# Redesigning a Nanobody Interface, One Mutant at a Time

The target is a DNA-binding protein from the *Bacillus cereus* group, possibly a single domain of it.

Target sequence, numbered sequentially: MKQVTNSEEWFDLADFDLNSAKFLTAMKPFPAAIICYHCQQSAEKFLKGLLAYYGEPIIKTHNLFTLTKVCMKHDESFRALLDDCIVLNDYGVDVRYASHEEVNEDDTKEAIISAENIRGFILNKIKK

Starting nanobody sequence, also numbered sequentially: EVQLVESGGGLVQAGGSLRLSCVASGILVELYNIAWYRQPPGNERDWVATIGKKSKYYADSVKGRFTVSRDNAKNTLYLQMNSLEPEDTATYYCWDQASNIWGQGTLVTVSS

Predicted structure:
């Protein structure tokens, strides 16, 4: 078997992050900041996977806006993900450095929805 | 289960206006990105507009002529289409990004 394409590997890793975020919602004590971090990581990996699908070079960033703007050069409809990038982008700070403050349970619900929005959009783009 | 049902399509003269509706169930339209797409006869589906949490986004081809909006109480999205041109003729679909669910579509025909 040939090696799995780079885009497929990115998507698998992105789904591991999103599924982990969802699973962690049952954890006690509730790990809100960690859940949101995994949501951002899922979005980042979906966007990187799509760029790999388009044949774009590797972009070494965790900035969701940078990644989405490159996607927009291929398809203007990616503009519609910018609100989700606003929700998620700042959660990409390494949790080892993150403030302990003020990520609450409502924030995790919004983060999961935003990651799901990005996931669904990207997976639809690679479907024929 | 997510369901999306479009309505409001029909025949309209060039330069005219039409408002499409997309009634959602199984999701709250205020929380999810829902997009309008259109499929011209014999062509692929093209993105038209998306209403996000805070912002509205439009394809360049419809900007200034089309307006997307929502009524959260009715769980419904609208596409107001003004200054219609024959190239706007298509089946219009709404699409929920998160669930990848499409509506059945509503046909818009713009006659010259």
């Amino acid at each position: 078997m040939k090696q799995v394409t780079n885009s497929e590997e990115w998507f698998d890793l992105a789904d591991f992050d999103l599924n982990s975020a969802k699973f962690l919602t049952a954890m006690k004590p509730f790990p809100a900041a960690i859940i949101c971090y995994h949501c951002q990581q899922s979005a980042e990996k979906f966007l990187k996977g799509l760029l790999a699908y388009y044949g774009e070079p590797i972009i070494k960033t965790h900035n969701l806006f940078t990644l989405t703007k490159v996607c927009m050069k291929h398809d203007e409809s990616f503009r519609a993900l910018l609100d989700d990038c606003i929700v998620l982008n700042d959660y990409g700070v390494d949790v080892r450095y993150a403030s302990h403050e003020e990520v609450n349970e409502d924030d995790t619900k919004e983060a999961i929805i935003s990651a799901e929005n990005i996931r669904g959009f990207i997976l639809n783009k690679i479907k024929k | 289960e997510v369901q999306l049902v479009e309505s409001g399509g029909g025949l309209v003269q060039a330069g005219g206006s039409l408002r499409l509706s997309c009634v959602a169930s199984g999701i709250l339209v205020e929380l999810y990105n829902i997009a309008w797409y259109r499929q011209p006869p014999g062509n692929e589906r093209d993105w038209v507009a998306t209403i996000g949490k805070k912002s509205k986004y439009y394809a360049d081809s419809v900007k200034g002529r089309f307006t997307v909006s929502r009524d959260n109480a009715k769980n419904t999205l609208y596409l107001q289409m003004n200054s219609l041109e024959p190239e706007d003729t298509a089946t219009y679909y709404c699409w929920d990004q998160a669930s990848n669910i499409w509506g059945q579509g509503t046909l818009v025909t713009v006659s010259s």

Every structure here is a computer model, and every outcome is a prediction read from such modelled interfaces, not a laboratory measurement.

## Lys53Arg and Lys54Arg

The first mutant changes two neighbouring lysines in the binder's second binding loop, CDR2: Lys53Arg and Lys54Arg. It is more likely to bind than the starting design, by the model, and becomes the working design. Lys53 makes only slight contact with the target's Asp83 and Glu110, whereas Arg53 packs against Glu110 and forms a salt bridge with it. Lys54 offers a backbone hydrogen bond to Asp83; Arg54 keeps this and adds its own salt bridge to Glu110. Lysine is positive too, so the gain probably reflects arginine's larger charged group, which can reach and pair with an acid more readily. The two changes arrive together, so their shares are unknown.

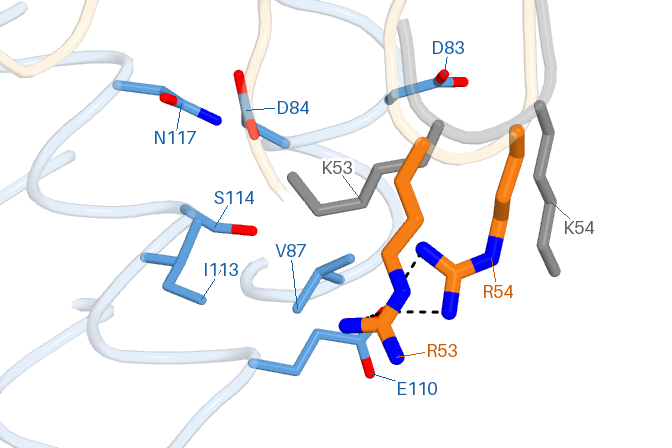
Lys53Arg and Lys54Arg near target residues Asp83, Glu110 and Ile113, with the old side chains in gray, the new ones in orange and the target's residues in blue. The close-ups each come from a single predicted structure, whose polar contacts are dashed; the text goes by what most predictions agree on, which may be fewer bonds.

## Tyr57Lys and Gln97Gly

This mutant combines Tyr57Lys in CDR2 with Gln97Gly in CDR3. It is much less likely to bind, by the model, and the working design stays as it was. Tyr57 packs against the target's Arg79, Ala80, Leu82 and Asp83, and its side chain hydrogen-bonds to Asp83. Gln97 packs on Asn117 and Phe121 and hydrogen-bonds to the backbone of Asn117. With both replaced, the model finds no placement it trusts, so there are no new contacts to read. One likely problem is that lysine puts a positive charge beside Arg79 in place of an aromatic ring, but the glycine also removes a whole side chain, and the pair cannot be separated.

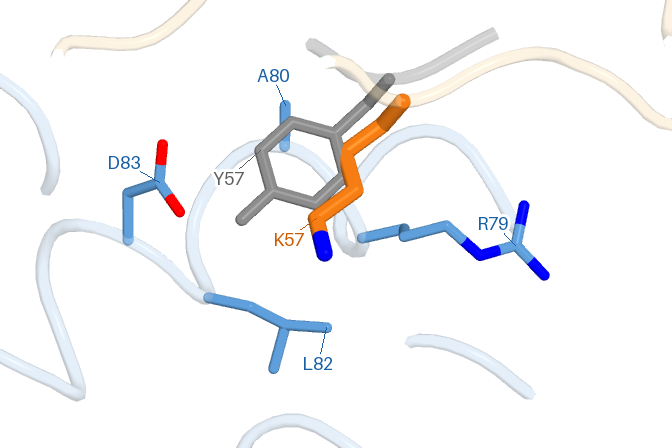
Tyr57Lys beside target residues Arg79, Ala80, Leu82 and Asp83.

## Ala98Asp

A single change in CDR3, Ala98Asp, makes the next mutant. By the model it is much less likely to bind than the working design, which is kept. Ala98 is a small side chain packed against the target's Glu116. The aspartate version gives no reliable pose. A plausible reason is that the new side chain is both bulkier and negatively charged, next to a residue that is itself negative.

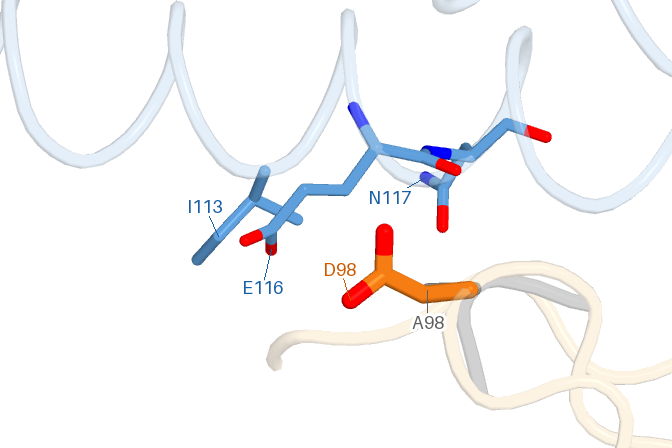
Ala98Asp, laid onto the earlier design's pose, near target residues Ile113, Glu116 and Asn117.

## Ala59Val and Asn100Leu

Here Ala59Val, at the end of CDR2, is joined by Asn100Leu in CDR3. The mutant is much less likely to bind, by the model, and neither change is carried forward. Ala59 lies at the edge of the contact, only just meeting the target's Glu76 and Arg79, while Asn100 packs against Asn124. The model cannot place the altered binder with confidence. Leucine may suit the polar Asn124 less well than asparagine does, but valine's extra bulk could matter as much, and nothing here tells them apart.

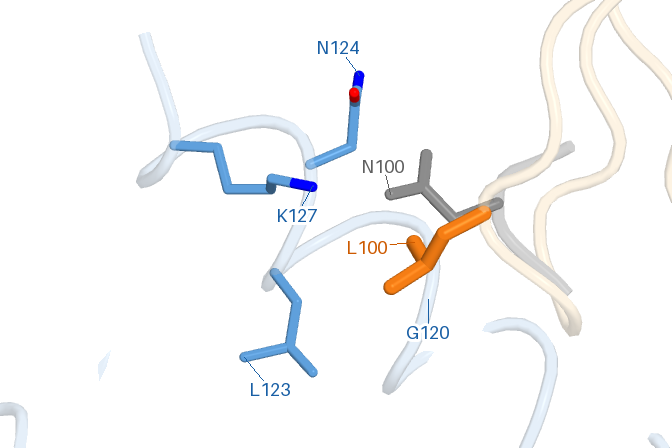
Asn100Leu near target residues Gly120, Leu123, Asn124 and Lys127.

## Tyr57His

Position 57 is now changed alone, with Tyr57His. The mutant is less likely to bind, by the model, though the drop is not among the large ones, and the working design stands. Histidine still packs on the target's Arg79 and Ala80, but the packing on Leu82 and Asp83 disappears, as do the side-chain hydrogen bonds to Asp83. Nearby, Arg54 loses its backbone hydrogen bond to Asp83. Histidine's ring is smaller and more polar than tyrosine's, which probably makes it a poorer packing partner.

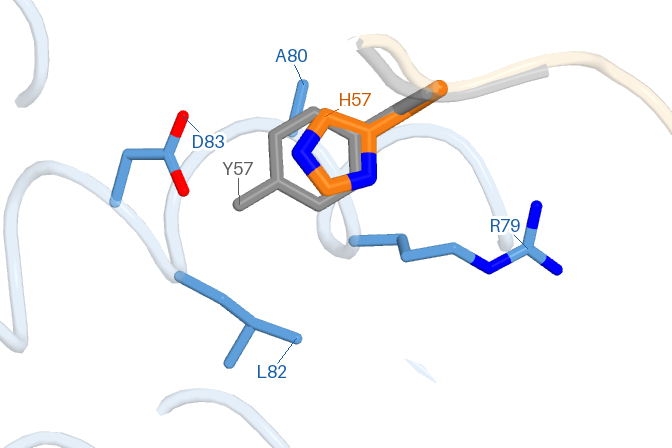
Tyr57His beside target residues Arg79, Ala80, Leu82 and Asp83.

## Gln97Phe

Gln97Phe replaces a polar CDR3 side chain with an aromatic one. By the model, this mutant is about as likely to bind as the working design, which therefore remains unchanged. Phe97 still packs on the target's Asn117 and Phe121 and adds Ala80 and Leu81, but it gives up glutamine's hydrogen bond to the backbone of Asn117. Elsewhere, Tyr57 loses its packing on Leu82 and one hydrogen bond to Asp83, and Asn100 no longer packs on Asn124. The added nonpolar contact seems to be offset by these losses.

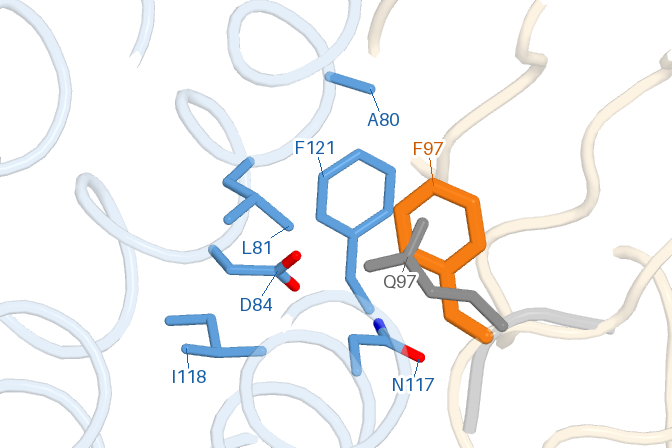
Gln97Phe near target residues Ala80, Leu81, Asn117 and Phe121.

## Asn33Gln and Tyr57Lys

This mutant pairs Asn33Gln, in CDR1, with a second use of Tyr57Lys. It is much less likely to bind, by the model, and both changes are dropped. Asn33 hydrogen-bonds to the target's Asp84 and Asn117 and packs on Asn117; Tyr57 holds the contacts around Asp83 already described. No dependable pose emerges. Glutamine has the same polar group as asparagine on a longer side chain, so length may be a problem at position 33, but Tyr57Lys is also present and could account for the loss.

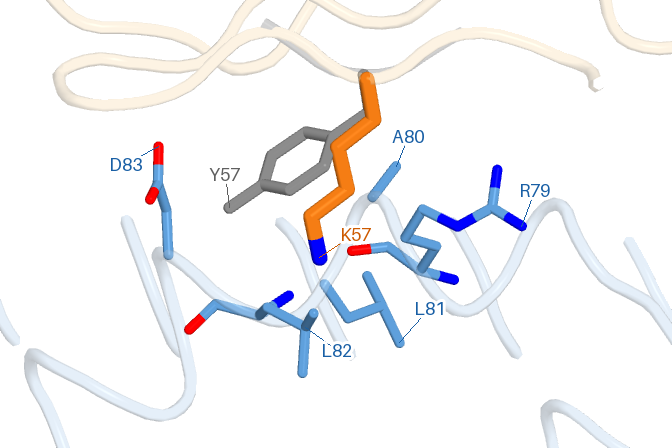
Tyr57Lys, laid onto the earlier design's pose, near target residues Arg79, Ala80, Leu82 and Asp83.

## Tyr32Ser and Thr50Glu

Tyr32Ser in CDR1 and Thr50Glu in CDR2 are made together. The result is much less likely to bind, by the model, and the working design is retained. Tyr32 packs on the target's Ile113, and Thr50 packs on Ala80. The model has no confident arrangement for the new pair. Serine is too small to replace the tyrosine ring against Ile113, and glutamate brings a charge to the nonpolar Ala80; either could be responsible.

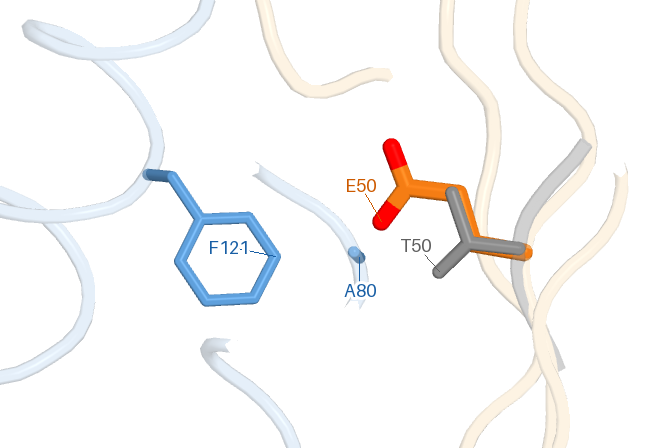
Thr50Glu near target residues Ala80 and Phe121.

## Tyr58Phe and Ala98Arg

The changes are Tyr58Phe in CDR2 and Ala98Arg in CDR3. This mutant, too, is much less likely to bind, by the model, and is set aside. Tyr58 meets the target through a backbone hydrogen bond to Arg79, which a new side chain need not remove. Ala98 packs on Glu116. Again the pose is unreliable. Arginine's charge is opposite to that of Glu116, so repulsion between those two cannot be the explanation; its size, where alanine is small, is a likelier one, though Tyr58Phe may contribute.

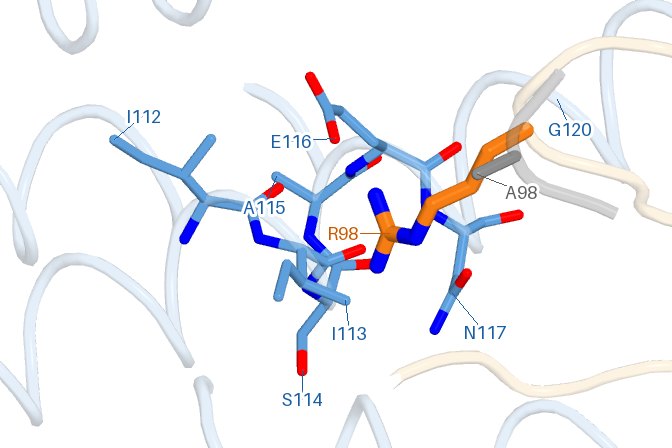
Ala98Arg, laid onto the earlier design's pose, near target residues Ile113, Glu116, Asn117 and Gly120.

## Arg54Asn and Ser55Lys

Two adjacent CDR2 residues change: Arg54Asn and Ser55Lys. The mutant is much less likely to bind, by the model, and the working design keeps Arg54 and Ser55. Both new residues preserve their backbone hydrogen bonds to the target's Asp83. What goes is Arg54's salt bridge to Glu110 and the hydrogen bond from Ser55's side chain to Asp83. Asparagine is neutral and cannot form that salt bridge, a probable part of the cost, but the effect of Ser55Lys is not isolated.

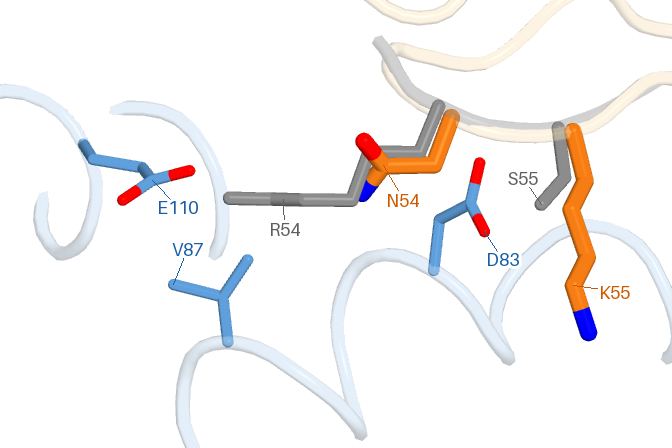
Arg54Asn and Ser55Lys near target residues Asp83, Val87 and Glu110.

## Tyr57Phe

Tyr57Phe takes only the hydroxyl group from the tyrosine. By the model, the mutant is about as likely to bind as the working design, and the tyrosine stays. Phe57 still packs on the target's Arg79, Ala80 and Asp83, but loses the packing on Leu82 and the hydrogen bonds to Asp83. Since histidine loses those bonds too and fares worse, the large aromatic ring probably matters more here than the hydroxyl.

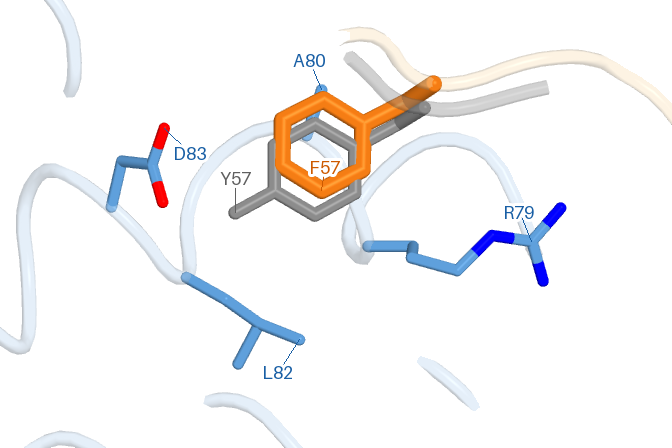
Tyr57Phe beside target residues Arg79, Ala80, Leu82 and Asp83.

## Tyr32Trp and Arg53Phe

Tyr32Trp in CDR1 comes with Arg53Phe in CDR2. The mutant is much less likely to bind, by the model, so neither change is kept. Trp32 holds the packing on the target's Ile113 and adds Glu116. Phe53 still packs on Glu110 but has no salt bridge with it, and Asn33 loses its hydrogen bond to Asn117. Giving up a positive charge beside Glu110 is a likely cost, although the tryptophan's influence cannot be ruled out.

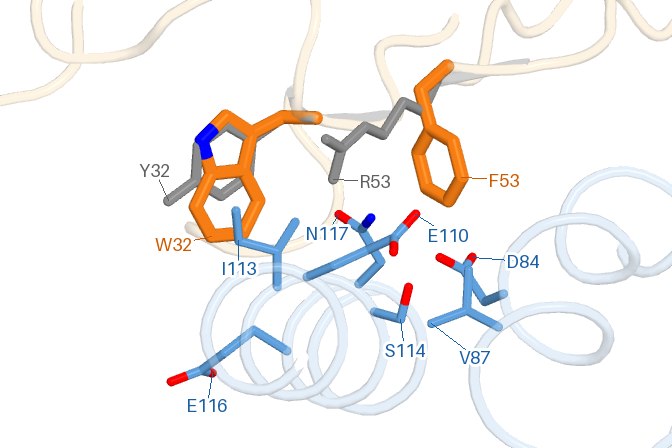
Arg53Phe and Tyr32Trp near target residues Glu110, Ile113, Glu116 and Asn117.

## Lys56Ala

Lys56Ala trims a long, charged CDR2 side chain. This mutant is more likely to bind, by the model, and becomes the working design, now carrying Arg53, Arg54 and Ala56. Neither Lys56 nor Ala56 has a lasting contact with the target. Elsewhere, Trp47 in the framework gains packing on Arg79, while Asn100 loses its packing on Asn124. These small shifts do not explain the improvement.

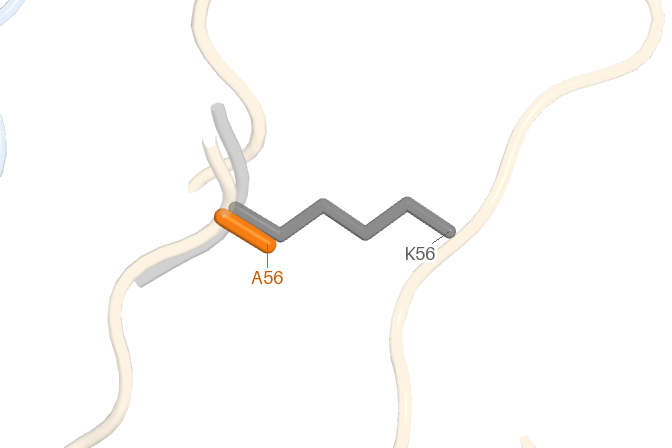
Lys56Ala, where no target residue is close enough to be drawn.

## Ile34Met and Gln97Phe

Ile34Met, in CDR1, accompanies a return of Gln97Phe. The mutant is more likely to bind, by the model, and both changes join the working design. Residue 34 has no steady contact with the target before or after. Phe97 packs on Asn117 and Phe121, as Gln97 does, but without the hydrogen bond to Asn117's backbone. Tyr32 newly packs on Glu116 and hydrogen-bonds to it. Against that, Trp47 loses its packing on Arg79, Arg54 its backbone hydrogen bond to Asp83, and Tyr57 its packing on Leu82. The new Tyr32 contacts may help, but the gain belongs to the pair: Gln97Phe alone, tried before Lys56Ala, makes little difference.

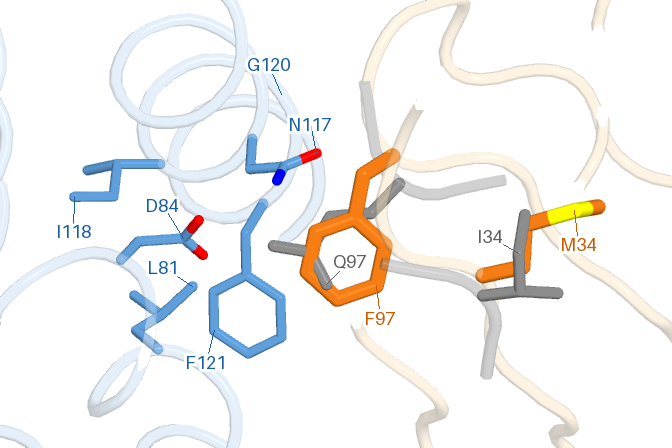
Gln97Phe and Ile34Met near target residues Leu81, Asn117 and Phe121.

## Asn33Asp and Arg54Ile

The mutant joins Asn33Asp in CDR1 to Arg54Ile in CDR2. It is much less likely to bind, by the model, and the working design is unchanged. Asp33 still meets the target's Asn117 but now sits close to Asp84, another negative charge. Ile54 packs on Asp83 and Ile86 and regains a backbone hydrogen bond to Asp83, yet loses the salt bridge to Glu110. Tyr32's contacts with Glu116 vanish as well. Unfavourable charge changes at both positions are a reasonable explanation, with their shares unresolved.

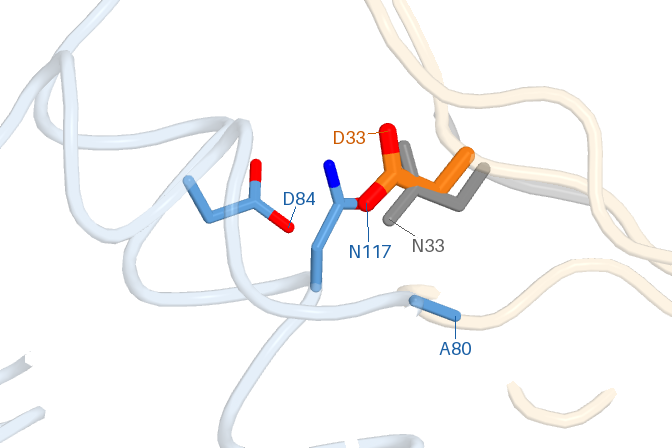
Asn33Asp near target residues Ala80, Asp84 and Asn117.

## Thr50Ser and Arg54Ser

Both changes, Thr50Ser and Arg54Ser, introduce serine into CDR2. By the model, the mutant is much less likely to bind, and the working design stays. Ser50 scarcely reaches the target's Ala80, on which Thr50 packs. Ser54 makes a backbone hydrogen bond to Asp83 but has no salt bridge to Glu110. Phe97 gains packing on Ala80 and Leu81, while Tyr32 loses Glu116. The missing positive charge probably hurts, though the smaller residue at position 50 may add to it.

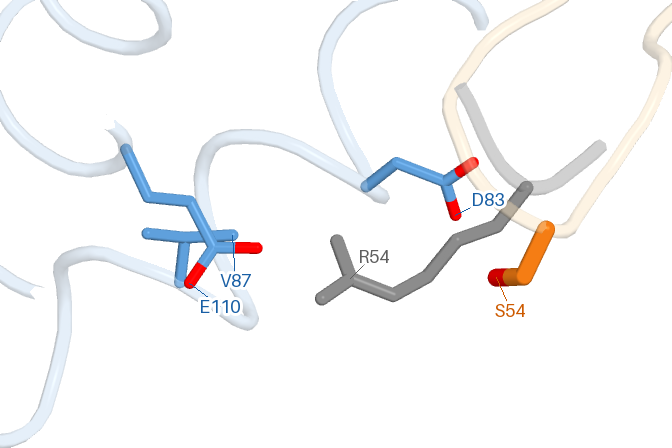
Arg54Ser near target residues Asp83, Val87 and Glu110.

## The best design

The best design carries Ile34Met, Lys53Arg, Lys54Arg, Lys56Ala and Gln97Phe. It is much more likely to bind than the starting design, by the model, and its predicted interface is a confident one.

Best nanobody sequence: EVQLVESGGGLVQAGGSLRLSCVASGILVELYNMAWYRQPPGNERDWVATIGRRSAYYADSVKGRFTVSRDNAKNTLYLQMNSLEPEDTATYYCWDFASNIWGQGTLVTVSS

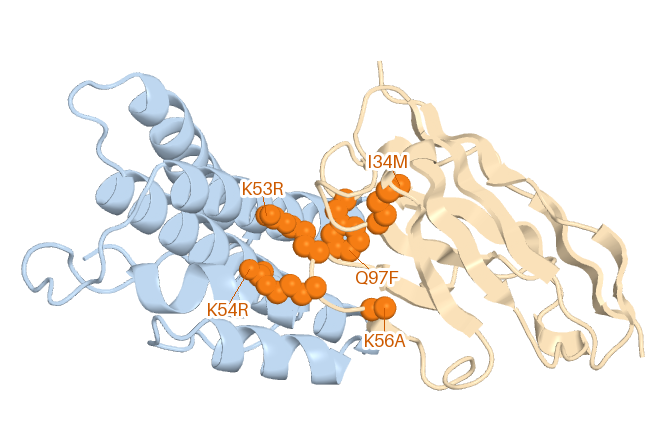
The whole complex, with the target in pale blue, the binder in pale orange and the side chains that differ from the start as orange spheres.

## What this target wants from a binder

The predictions favor positive charge facing the target's Glu110. Arginines at 53 and 54 both pair with it, and every mutant that replaces either one with a neutral residue falls sharply, though always alongside a second change. A backbone hydrogen bond to Asp83 does not make up for the loss.

Position 57 favors a large aromatic side chain against Arg79 and Ala80. Tyrosine and phenylalanine do about equally well, histidine does worse, and lysine appears only in failing pairs. Position 98 favors a small residue: aspartate alone is very costly, and arginine fails in company with another change.

Other preferences are more tentative, because the evidence comes from pairs. Asparagine at 33 suits Asp84 and Asn117, and an acid there risks repulsion. Tyrosine at 32 suits Ile113 and Glu116, threonine at 50 suits Ala80, and serine at 55 suits Asp83. Phenylalanine at 97 is acceptable alone and part of a successful pair. Trimming Lys56 helps for reasons the contacts do not show. Trp47 and Trp95 also pack on the target, but are never varied here.

Above all, the predictions advise against adding negative charge near the target's acidic residues, giving up the arginines that answer Glu110, or placing bulk where alanine 98 fits.